Interviewer: The target is a bacterial microcompartment protein: MSKALGIIETIGLTPAIAALDSATKNAEVTFVGYEKVIGVGAAVSISIQLVGDVAAVQASVEAGVNAAQKVGIVIAHHVIPRPSSEIDKISEQFEFKAK

The starting binder is an 80-residue minibinder: SKSKKKEKKQLKRDQEEAEKLFDKIVEYYEKELDKLEDDDDDDDEEKKKEKRIARIFKQVLKVAEDMMEDMEELIEELEQ

Backbone model:
């Protein structure tokens, strides 16, 4: 296994943007999506998702969490090792969206 | 409702802070790219750094704008 899926979940938009910026500039990773989750009591969480080599994803998630914690709350983070073929499928199935 | 009003106020505050952070991030990348463009040597390592920074900036810009638009849509839904 040489690839991984990285996930950083934050409370609110501001820490998600901080995580996105720090994670992508500190390691060779590719952003593959995000999700907005509306929880009980009007809490909004943002989950950002990125892929790359396991070591790169580990470094990327660490940097992203560190940056997000300076401006908000990180609910969870994960580094999930995956075979390269699964990561390639994830990258093909998710489109980077810009409007 | 009071619950929706409180939720909307918190989301608007988060949106404002996110826009300030986004502006600082854009300013950072624009300064970094400006430094590399002004140094007009034929240094292959600087050209690689410029391409990497531009790629990162493009990705961060697109994703951050998309997330901010999604939040604006949520806030508008709460106003209805």

Where do they meet?

Designer: Two binder helices cover the target's helical stretch from Leu13 to Lys25, strand residues including Phe31 and Tyr34, and the loop around Ala42. The structures and outcomes are all computed, so any effect on binding is a prediction that may be mistaken.

Interviewer: Swaps are made on the template, the best binder so far. What does E7L do?

Designer: It comes out ahead in the prediction and becomes the template. In the first helix, Glu7 rests against target Ala42, whereas Leu7 meets Ala43. A nonpolar side chain probably suits this alanine loop better than a charge.

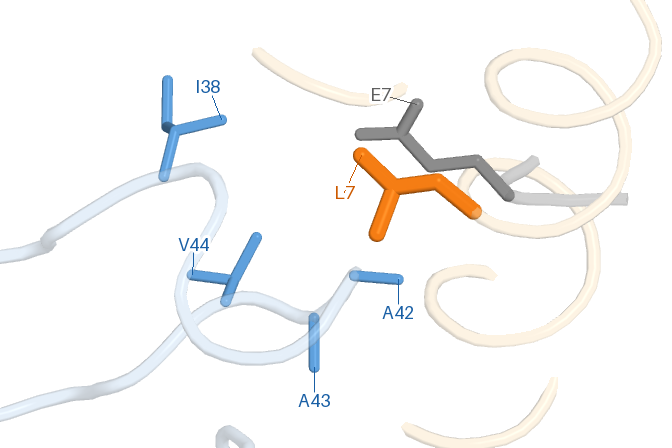
E7L near target Ala42, Ala43 and Val44, with the old side chain gray, the new orange and target residues blue. Each close-up shows one of several predicted models, with close polar atoms joined by dashes; the text follows the consensus of the predictions, so the two can differ.

Interviewer: What about R52F, V60L and M67I, in the second helix?

Designer: The variant comes out behind. Phe52 cannot keep arginine's salt bridge to target Glu28, Leu60 shifts from target Asp21 to Leu20, and Ile67 reaches target Ile46. Binder Tyr29 also loses its hydrogen bond to target Asp21. The missing polar links may matter, but no swap is isolated.

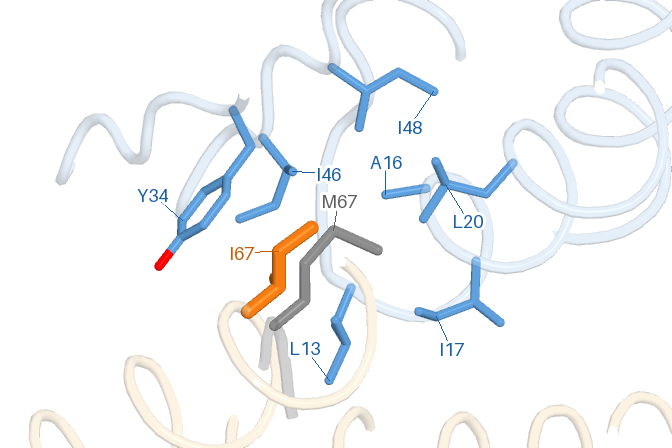
M67I among target Leu13, Tyr34 and Ile46.

Interviewer: And L7F, A18P and L74V?

Designer: Far behind in the prediction, with no reliable placement on the target. The template's Ala18 hydrogen-bonds through its backbone to target Thr14. Proline lacks an amide hydrogen and distorts helices, making it a plausible suspect.

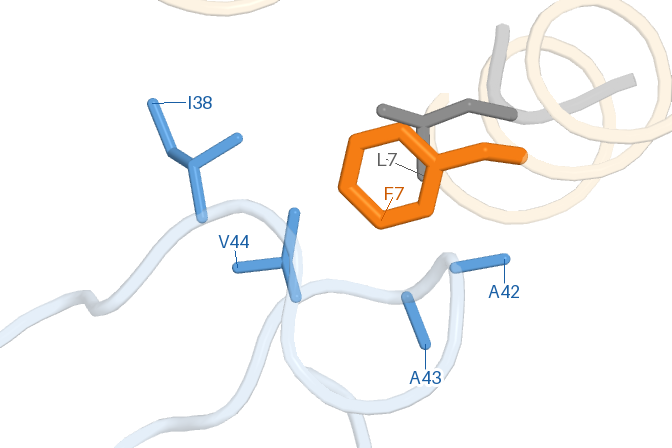
L7F near target Ala42 and Ala43, overlaid on the template's pose.

Interviewer: How do Y28L, Y29L and A64G fare?

Designer: They come out behind. Leu28 lets go of target Lys25, Leu29 touches that lysine but has no hydroxyl for target Asp21, and Gly64 only grazes target Ile17. Any of these losses could contribute.

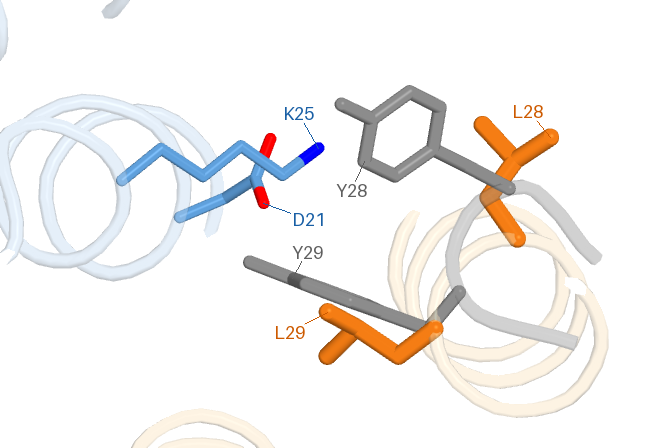
Y28L and Y29L beside target Asp21 and Lys25.

Interviewer: What happens with E17D?

Designer: The prediction is level, so the template stays. Asp17 sits closer against target Thr14 than the glutamate, with the same charge and no evident benefit.

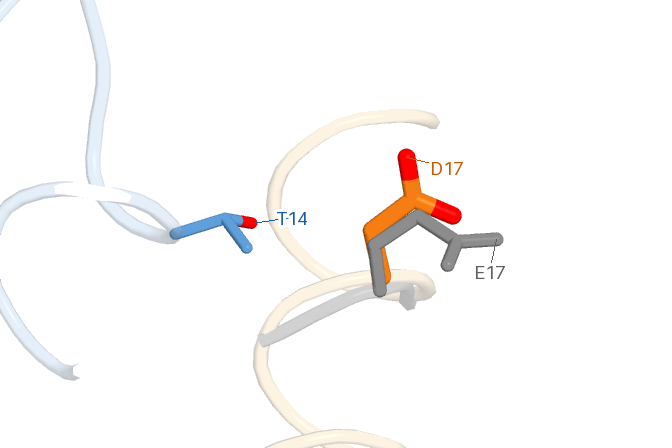
E17D beside target Thr14.

Interviewer: And K6A?

Designer: It also comes out level. Neither lysine nor alanine makes lasting contact with the target here.

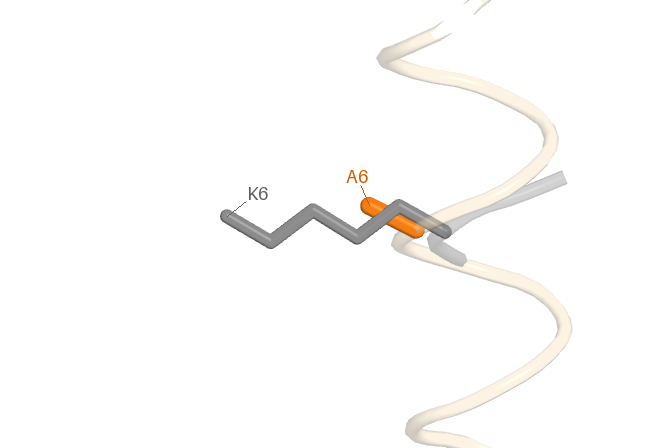
K6A, with no target residue close enough to draw.

Interviewer: What of L11M, E17L and V63E?

Designer: Together they predict about the same as the template. Met11 keeps leucine's contact with target Val44, and Leu17 only brushes target Thr14. Glu63 retains target Phe31 but loses Leu20, so valine's full packing seems dispensable.

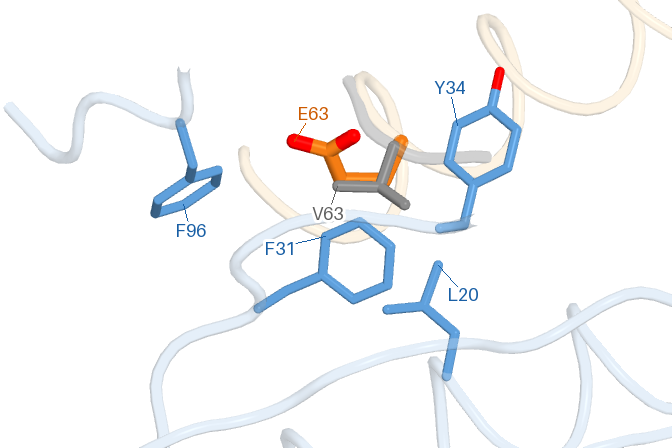
V63E near target Leu20, Phe31 and Tyr34.

Interviewer: How about L7V, I25E and V63T?

Designer: This variant lands far behind. Val7 shifts to target Ala42, and Thr63 keeps valine's contacts while adding target Tyr34. Glu25 gains a salt bridge to target Lys25 but brings a negative charge close to target Asp21, where isoleucine packs in the template. Repulsion is a likely contributor.

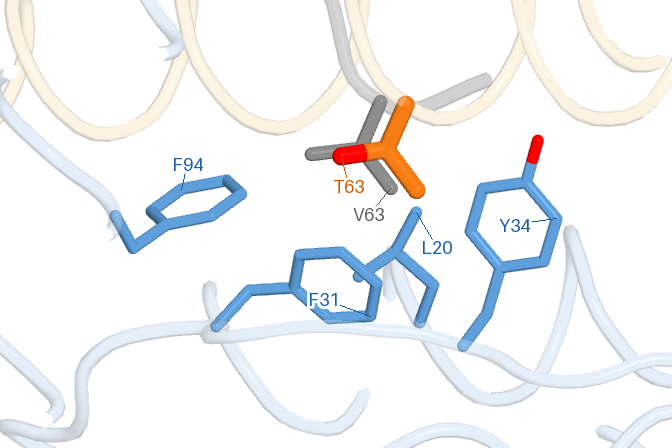
V63T near target Leu20, Phe31 and Tyr34.

Interviewer: Does K24E matter?

Designer: The prediction hardly moves. Neither side chain engages the target, which probably explains why reversing the charge is tolerated.

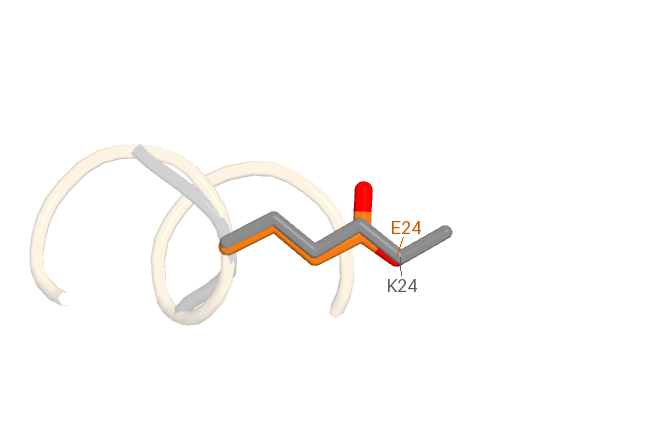
K24E, with no target residue within drawing range.

Interviewer: And D66N?

Designer: It comes out even. Asn66, like aspartate, lies against target Tyr34 and hydrogen-bonds to it through the binder's backbone, which needs no side-chain charge.

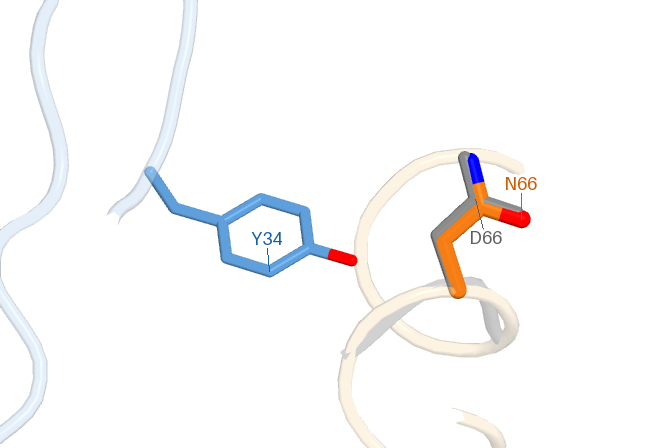
D66N beside target Tyr34.

Interviewer: What do A18R, Y29L and M67Y do?

Designer: They fall far behind, and the binder finds no dependable pose. Arginine may crowd target Leu13 and Thr14, tyrosine may overfill methionine's place by target Ile17, and leucine cannot hydrogen-bond to target Asp21. Without a pose, these remain guesses.

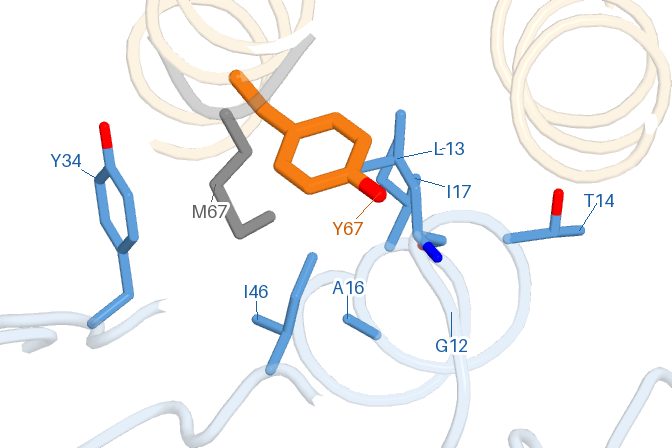
M67Y near target Ala16, Ile17 and Tyr34, overlaid on the template's pose.

Interviewer: What about Y29F, Q59T and L74Q?

Designer: In the prediction they trail by a wide margin. Phe29 loses the hydrogen bond to target Asp21, and the shorter Thr59 loses glutamine's bond to the backbone of target Phe31. Gln74 still touches target Ile38, but sets a polar group against a hydrocarbon. The cost may be shared.

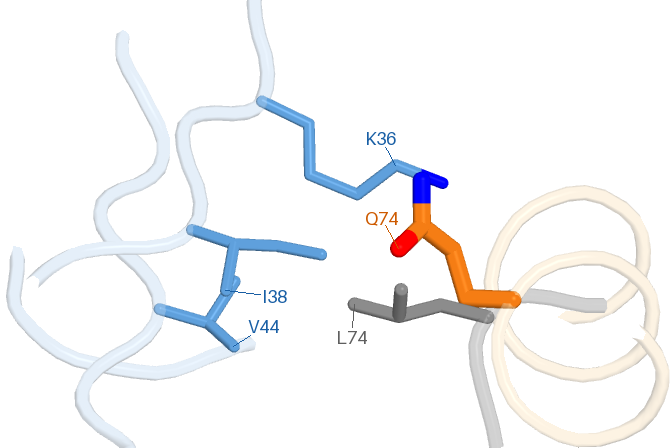
L74Q near target Lys36, Ile38 and Val44.

Interviewer: And A18Q, L21I and M71A?

Designer: They come out far behind, with no trustworthy pose. In the template, Leu21 covers target Ile17 and Ala18, while Met71 spans target Leu13 and Val44. Reshaping one and shortening the other, with added bulk at binder position 18, could spoil this nonpolar fit.

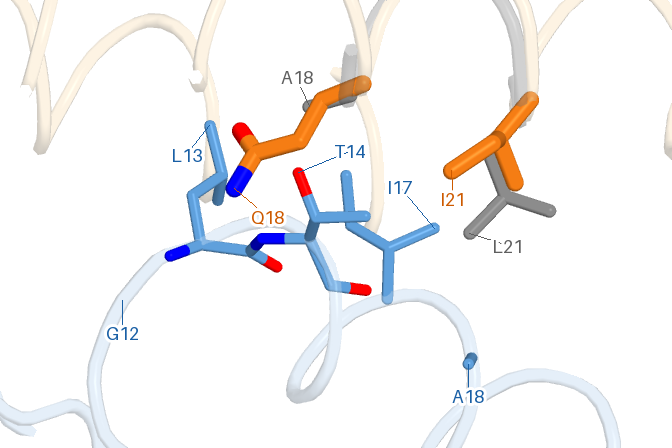
A18Q and L21I near target Leu13, Thr14 and Ile17, overlaid on the template's pose.

Interviewer: How do L7M, Y28A and L74F compare?

Designer: They draw level. Met7 lies on target Ala42 and Val44, and Phe74 keeps target Ile38 while adding Lys36, so both sites stay covered by nonpolar groups. Ala28 gives up target Lys25, apparently an affordable loss.

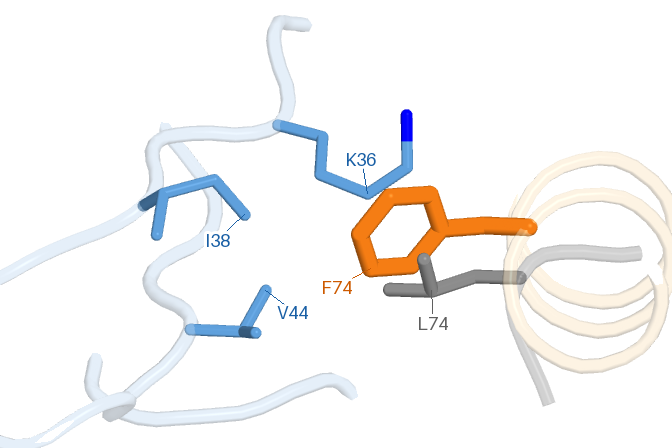
L74F near target Lys36 and Ile38.

Interviewer: What about Q10N, R52H and M68L?

Designer: The prediction is essentially unchanged. Asn10 gains a hydrogen bond to the backbone of target Ala42, His52 loses the salt bridge to target Glu28, and Leu68 covers target Leu13 and Ile17 as methionine does. The effects may be small or may cancel.

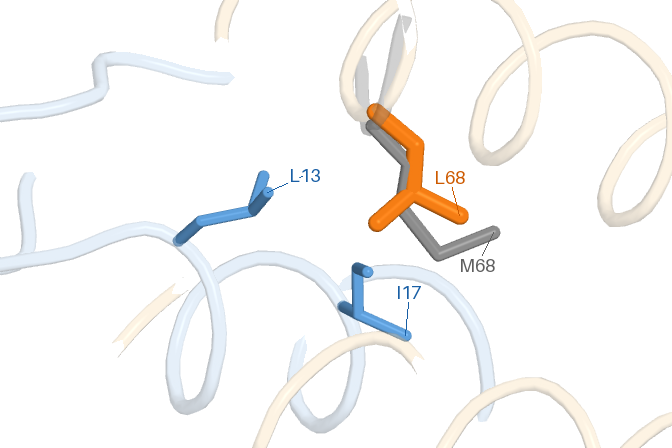
M68L against target Leu13 and Ile17.

Interviewer: And A18M alone?

Designer: It comes out behind. Met18 keeps the backbone bond to target Thr14, but its side chain moves from Thr14 toward target Ile17. Binder Met68 loses that isoleucine, and binder Gln59 its bond to target Phe31. This suggests little spare room, consistent with every replacement for binder Ala18.

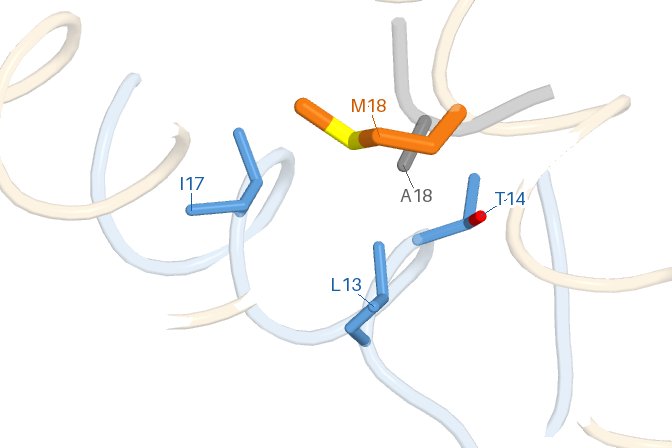
A18M among target Leu13, Thr14 and Ile17.

Interviewer: What do L21I, V60M and E73D give?

Designer: A variant that is behind in the prediction. Ile21 only skims target Thr14 and Ile17, losing leucine's closer fit. Met60 leaves target Asp21 for Leu20, Thr24 and Phe31, while binder Ile56 loses target Thr24, perhaps through crowding. Binder position 73 stays clear of the target.

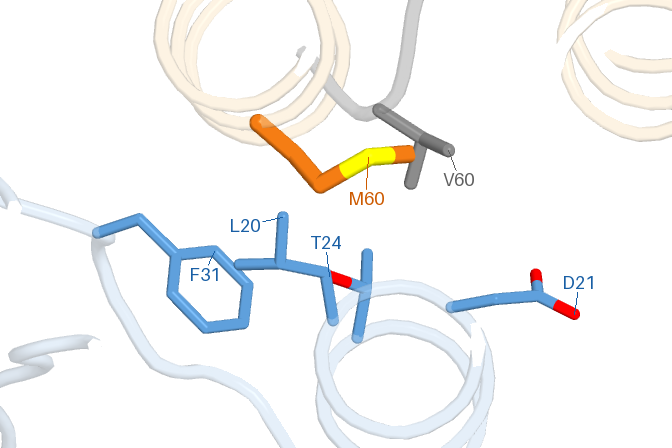
V60M among target Leu20, Asp21, Thr24 and Phe31.

Interviewer: And K6A, V63G and M67I?

Designer: This variant comes out ahead and becomes the template. Ile67 trades target Ala16 and Ile17 for Leu13 and Ile46, keeping Tyr34. Gly63 has only faint contact with target Leu20 and Phe31, and Ala6 grazes target Ala42. Less bulk at 63 may let Ile67 settle in, but K6A alone is level and M67I also appears in a variant that falls behind, so no single swap earns the credit.

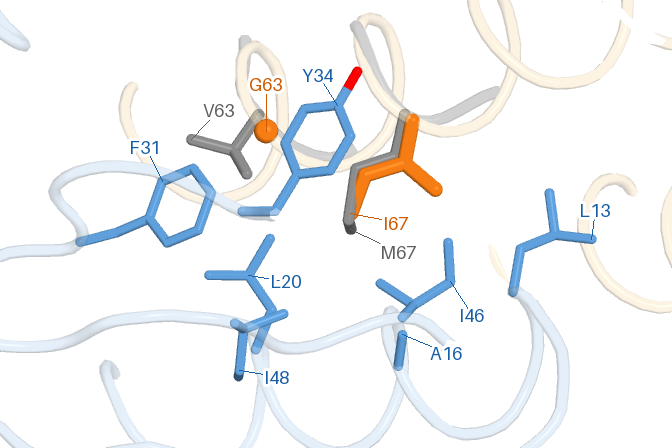
M67I and V63G near target Leu13, Leu20, Phe31, Tyr34 and Ile46.

Interviewer: Which design is best overall?

Designer: That one, carrying K6A, E7L, V63G and M67I. It comes out far ahead of the start in the prediction, with a confidently modelled interface: SKSKKALKKQLKRDQEEAEKLFDKIVEYYEKELDKLEDDDDDDDEEKKKEKRIARIFKQVLKGAEDIMEDMEELIEELEQ

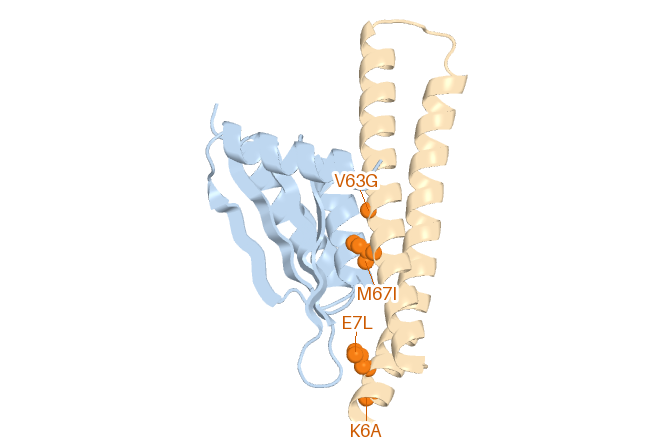
The final complex, with the target pale blue, the binder pale orange and side chains changed from the start as orange spheres.

Interviewer: What does this target want from a binder?

Designer: The predictions favor nonpolar cover: binder Leu7 and Leu11 over the target's stretch from Ala42 to Val44, Leu74 on target Ile38, and Leu21, Ile67, Met68 and Met71 around target Leu13 and Ile17. They favor small alanine at binder position 18 and, in combination, glycine at 63 with isoleucine at 67.

The favored design also keeps polar links from binder Asp14 to target Leu13 and Thr14, Tyr29 to target Asp21, Gln59 to target Phe31, and Asp70 to target Tyr34 and Lys36, though none is tested alone.

The clearest thing to avoid is bulk at binder position 18. On evidence from combined swaps, the predictions also disfavor proline there, an acid at 25, isoleucine at 21, larger residues at 60 and losing Tyr29's hydroxyl.